# Side-chain replacements in a minibinder against a Bacteroidota acyl-CoA thioesterase

The target was an acyl-CoA thioesterase from Bacteroidota.

Target sequence: MDQFASQGIGPILFREELIYHREVRLDEYVSVKIVLTKFNLANARFSFRHDVYKEDDVKAATVNVDGAWLDIKARKLVNIPEEWYVFMQHVPKADDYEEFDAL

Starting binder sequence: EFVIRAKLVSDESDDHREPGAEVEEDESDLPPALAEILVAFGIMIVARVLESMLSGDREEAREAAERLRREAGERLYDALERLAR

All structures and binding changes described here were computed predictions, not experimental observations.

## 1. Binder positions 37 and 76

With p.Ile37Asp and p.Leu76Ile, the binder was far less likely to bind, by the model, and the starting design was kept. No reliable complex was predicted. Ile37, in the binder's first helix, had rested against target Trp84 and Phe87, and Leu76, in the second, against target Pro11. Burying a charge among aromatic rings was the likelier problem, although the replacements were not separated.

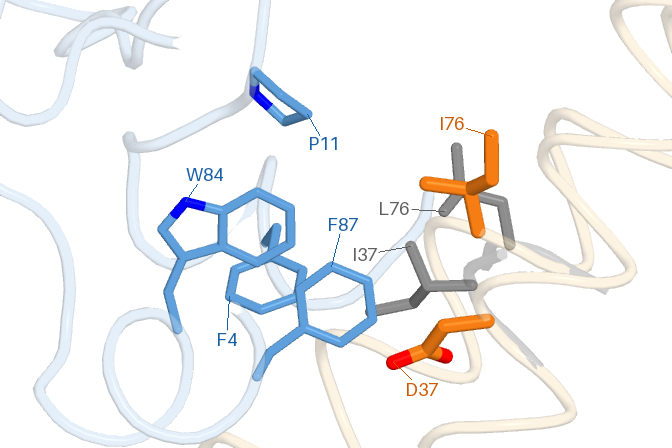
p.Ile37Asp and p.Leu76Ile near target Phe4, Pro11, Trp84 and Phe87, with old side chains gray, new ones orange and target residues blue. Throughout, dashed lines are the polar contacts of just the one model drawn; the text counts only contacts that most of the models share.

## 2. Binder position 3

The replacement p.Val3Glu came out ahead in the prediction, giving a new best design so far. On the binder strand that paired with a target strand, Val3 had touched target Lys33. Glutamate kept that contact and added a hydrogen bond to target Ser31, so a longer, polar side chain plausibly suited these neighbors.

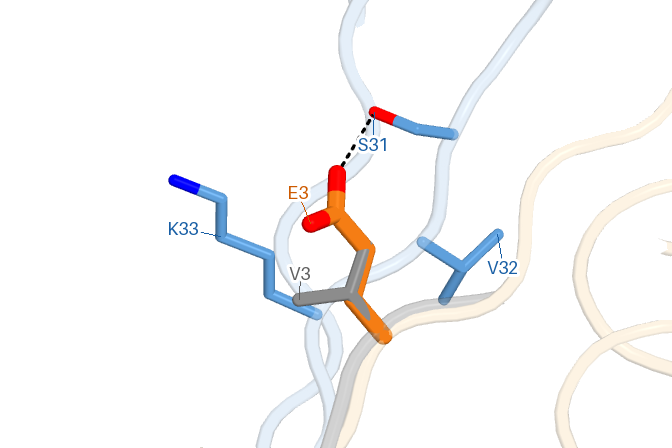
p.Val3Glu beside target Ser31, Val32 and Lys33.

## 3. Binder position 34

Introducing p.Leu34Phe was expected to hurt binding, and it was dropped. Leu34, in the first helix, had met target Phe87, His90 and Val91. Phenylalanine reached target Met88 in place of His90, which binder Pro31 also lost, suggesting that this ring settled less favorably against the target helix.

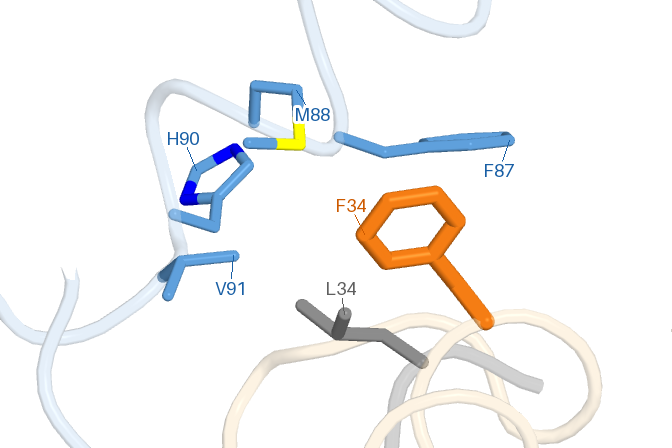
p.Leu34Phe among target Phe87, Met88, His90 and Val91.

## 4. Binder positions 6 and 54

Together, p.Ala6Ile and p.Leu54Phe left predicted binding about level, and neither was retained. Strand position 6 kept its backbone hydrogen bond to target Val30, while loop position 54 had no stable target contact with either side chain. Binder Glu3 lost its bond to target Ser31 at no evident cost, casting doubt on that bond's importance.

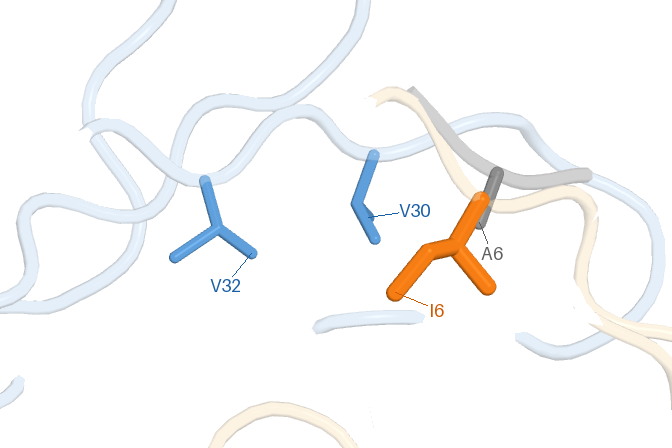
p.Ala6Ile near target Val30 and Val32.

## 5. Binder positions 64 and 80

The design with p.Ala64Tyr and p.Leu80Glu came out behind in the prediction and was set aside. Both sites lay in the second helix. Tyr64 leaned on target Leu26, which alanine had only grazed. Glu80 stayed against target Trp84 but exchanged contacts with target Gln7, including a backbone hydrogen bond, for Ile9. A charge in these oily surroundings may have been costly, though its effect was not isolated.

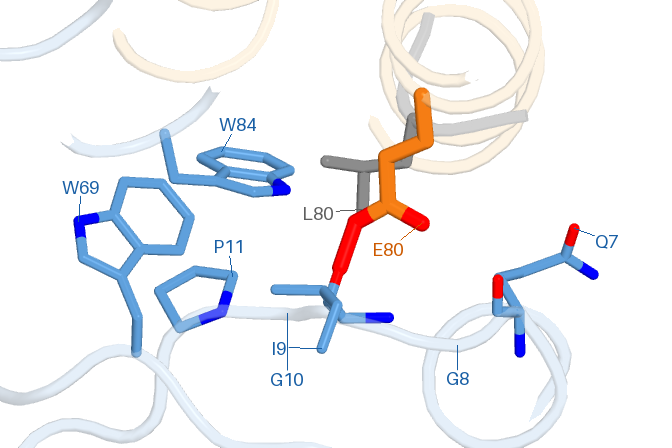
p.Leu80Glu near target Gln7, Ile9, Pro11, Trp69 and Trp84.

## 6. Binder position 76

By the model, p.Leu76Met made binding neither more nor less likely, so leucine stayed. Both side chains touched target Phe4 and Pro11, consistent with one flexible hydrophobic residue standing in for another.

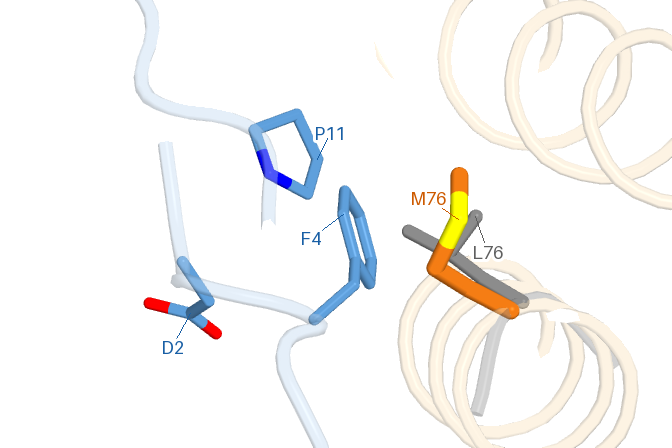
p.Leu76Met near target Asp2, Phe4 and Pro11.

## 7. Binder positions 4, 34, 45 and 53

Combining p.Ile4Phe, p.Leu34Tyr, p.Ile45Ala and p.Met53Asn was expected to help, and all were carried into the new best design so far.

On the strand, Phe4 kept its backbone bond and contact with target Val32 and also reached target Ile34. In the first helix, Tyr34 gave up target Val91 but, unlike phenylalanine earlier, held His90 as well as Phe87. Ala45 lost target Val32 while remaining against His50 and Val63. In the loop, methionine had simply rested on target Glu23 and Val24, whereas the amide of Asn53 allowed hydrogen bonds to target Tyr20 and the Val24 backbone. The added aromatic contact and polar bonds were plausible contributors, but no single replacement could be credited.

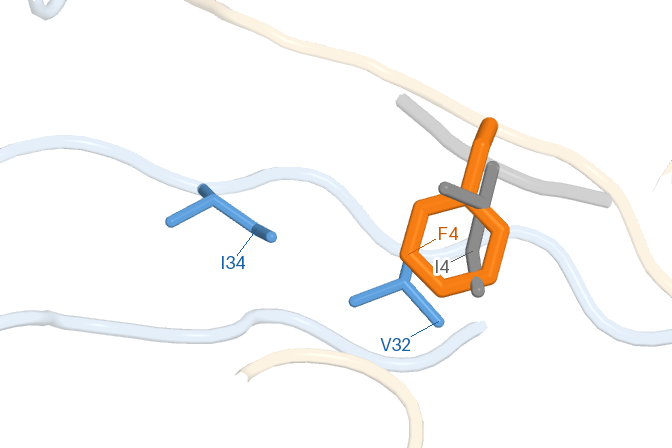
p.Ile4Phe beside target Val32 and Ile34.

## 8. Binder positions 48 and 54

The pair p.Arg48Val and p.Leu54Phe came out roughly even in the prediction and was not adopted. In the first helix, Val48 traded arginine's salt bridge with target Glu16 for contact with target Leu18. Phe54 lay against target Tyr20 and Glu23, where leucine had only brushed Tyr20. Either the gains offset the loss, or the salt bridge contributed little.

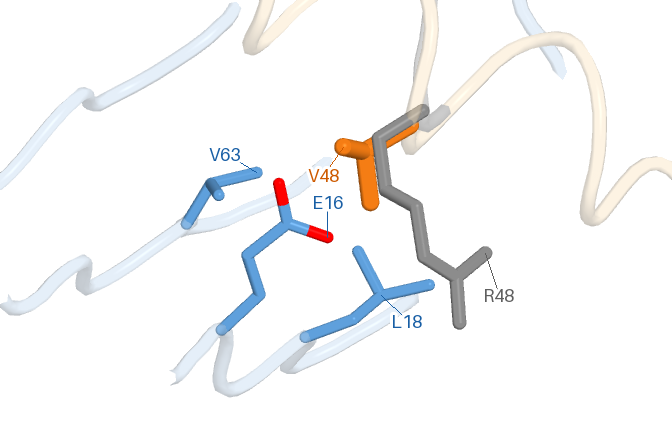
p.Arg48Val near target Glu16, Leu18 and Val63.

## 9. Binder position 8

With p.Leu8Trp, the binder was about as likely to bind, by the model, and leucine was kept. The bulky ring retained target Leu26 but lost Val24, Val30 and the backbone bonds to target Asp27 and Glu28. New contacts elsewhere, including a hydrogen bond from binder Glu22 to target Tyr29, may have compensated.

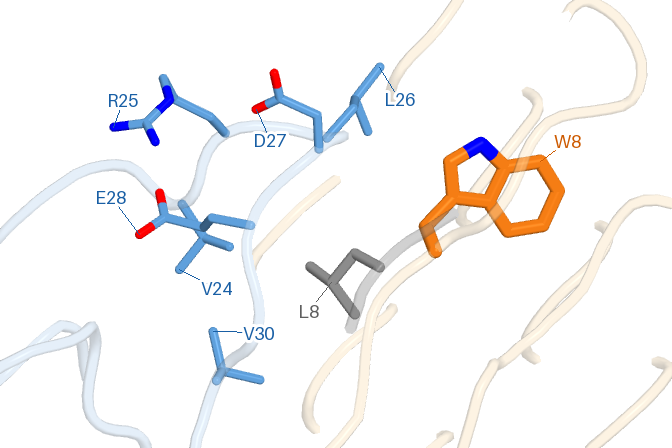
p.Leu8Trp beside target Val24, Leu26, Asp27, Glu28 and Val30.

## 10. Binder position 9

No clear effect on binding was expected from p.Val9Lys, which was not kept. Both residues at this strand position merely skirted target Leu26 and Asp27, and lysine formed no salt bridge with the aspartate.

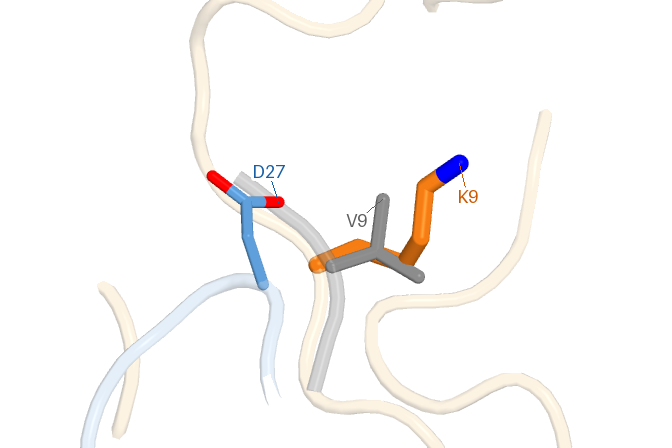
p.Val9Lys near target Asp27.

## 11. Binder positions 3, 5, 34 and 41

The set p.Glu3Ile, p.Arg5Leu, p.Tyr34Phe and p.Phe41Met made the binder less likely to bind, by the model, and was discarded. Ile3 still touched target Lys33, while Leu5 shifted from target Tyr29 to Ser31. In the first helix, Met41 kept target Phe46 and Phe48 but exchanged Leu13 for Pro11. Phe34 lost target His90 and reached Trp69, Trp84 and Met88. This echoed design 3, although any of the replacements could have contributed.

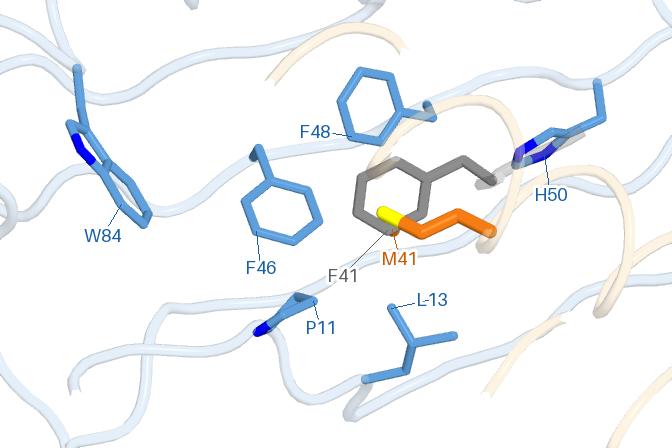
p.Phe41Met among target Pro11, Leu13, Phe46 and Phe48.

## 12. Binder position 44

On its own, p.Met44Arg left the prediction essentially unchanged, and the best design so far stood. Arginine, in the first helix, lay along target Leu13, which methionine had scarcely reached, but formed no salt bridge. Meanwhile, binder Phe4 lost contact with target Ile34.

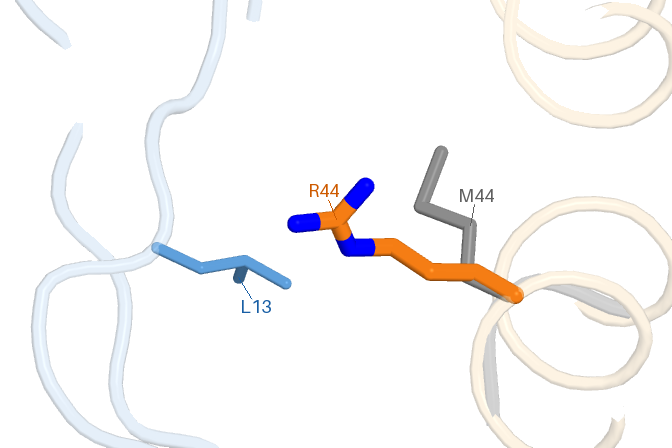
p.Met44Arg beside target Leu13.

## 13. Binder positions 9, 38, 46 and 76

A design carrying p.Val9Leu, p.Leu38Ala, p.Val46Glu and p.Leu76Ala came out far behind in the prediction and was abandoned. The model could not place it reliably on the target. In the first helix, Leu38 had nestled among target Ile34, Phe48, Phe87 and Val91, and Val46 had met target Val30. Positions 9 and 76 had been marginal contacts. Hollowing out one hydrophobic site and charging another probably explained the loss, though neither was tested alone.

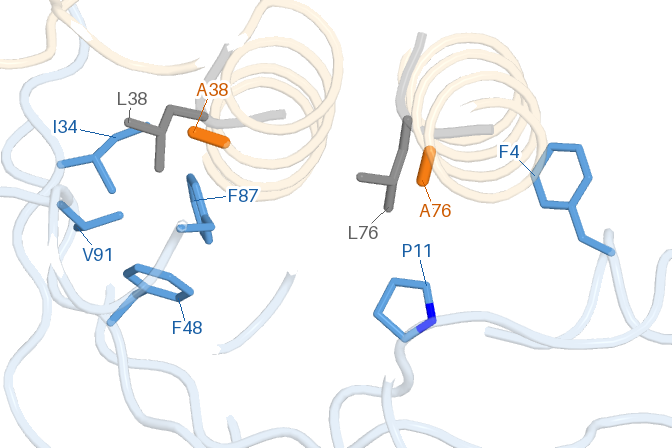
p.Leu38Ala and p.Leu76Ala with target Phe4, Pro11, Ile34, Phe48, Phe87 and Val91.

## 14. Binder position 55

The replacement p.Ser55Glu was expected neither to help nor to hurt, and serine remained. This loop residue lost its hydrogen bond to target Glu23 and brought a like charge close to it. The contacts did not explain why this was tolerated.

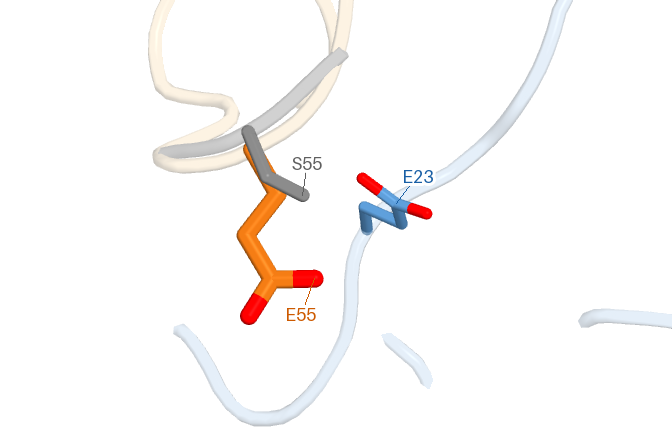
p.Ser55Glu near target Glu23.

## 15. Binder positions 1, 3, 5 and 83

Predicted binding held about steady with p.Glu1Gln, p.Glu3Val, p.Arg5Lys and p.Leu83Ala, and none was taken forward. Gln1 lost the salt bridge to target Lys33, while Val3 and Lys5 preserved contacts with target Lys33 and Tyr29, respectively. Ala83, in the second helix, largely withdrew from target Glu83. These peripheral side chains, including Glu3, appeared dispensable in this setting.

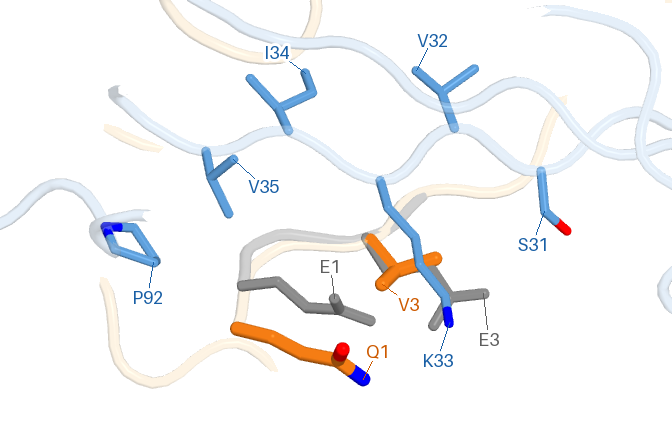
p.Glu1Gln and p.Glu3Val near target Ser31, Lys33, Val35 and Pro92.

## 16. Binder position 11

The model found the binder similarly likely to bind with p.Asp11Glu, so aspartate stayed. Neither acidic residue at this loop position made a lasting contact with the target.

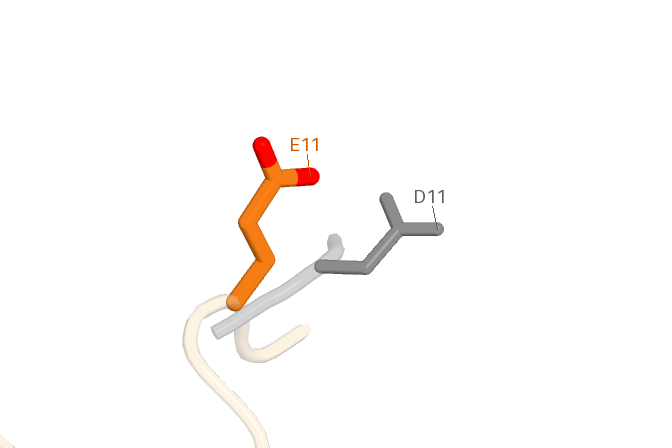
p.Asp11Glu, with no target residue close enough to be drawn.

## 17. Binder positions 44 and 64

Pairing p.Met44Arg with p.Ala64Phe came out ahead in the prediction, and both were kept. Arg44 again lay along target Leu13 and now formed a salt bridge with target Glu16. Phe64 offered target Leu26 a larger hydrophobic face than alanine had, while binder Leu8 lost contact with that residue. Because p.Met44Arg alone had been neutral, the gain probably required Phe64, either by itself or together with Arg44.

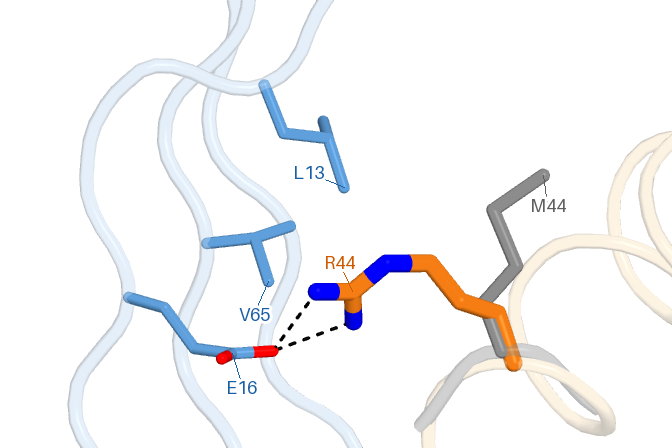
p.Met44Arg near target Leu13, Glu16 and Val65.

## Final design and what the predictions favored

Design 17 was the best overall and was far more likely to bind than the starting design, by the model, with a confidently predicted interface. It carried p.Val3Glu, p.Ile4Phe, p.Leu34Tyr, p.Met44Arg, p.Ile45Ala, p.Met53Asn and p.Ala64Phe.

Final binder sequence: EFEFRAKLVSDESDDHREPGAEVEEDESDLPPAYAEILVAFGIRAVARVLESNLSGDREEAREFAERLRREAGERLYDALERLAR

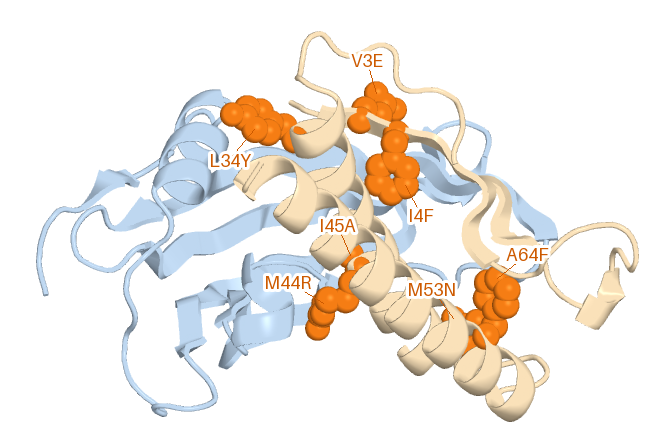
The final complex, with the target pale blue, the binder pale orange and side chains that differ from the start as orange spheres.

The predictions favored a binder strand paired through the backbone at positions 2, 4, 6 and 8 with the target stretch from Asp27 to Ile34, with phenylalanine at 4 against target Val32. Beside it, hydrophobic binder residues Ile37, Leu38, Phe41 and Leu80 covered target Phe46, Phe48, Trp84 and Phe87. Alanine sufficed at 45, and tyrosine or leucine at 34 maintained contact with target His90.

Around that core, the favored design placed a hydrogen-bonding asparagine at 53 near target Tyr20 and Val24, phenylalanine at 64 on target Leu26, and arginine at 44 near target Glu16. These arrived in groups, so their individual value remained uncertain. Binder positions 9, 11, 54 and 55 tolerated the replacements in otherwise neutral designs.

The predictions argued against phenylalanine at binder position 34 and, on evidence from combined replacements, against shrinking Leu38 or putting acidic side chains at the hydrophobic positions 37, 46 and 80.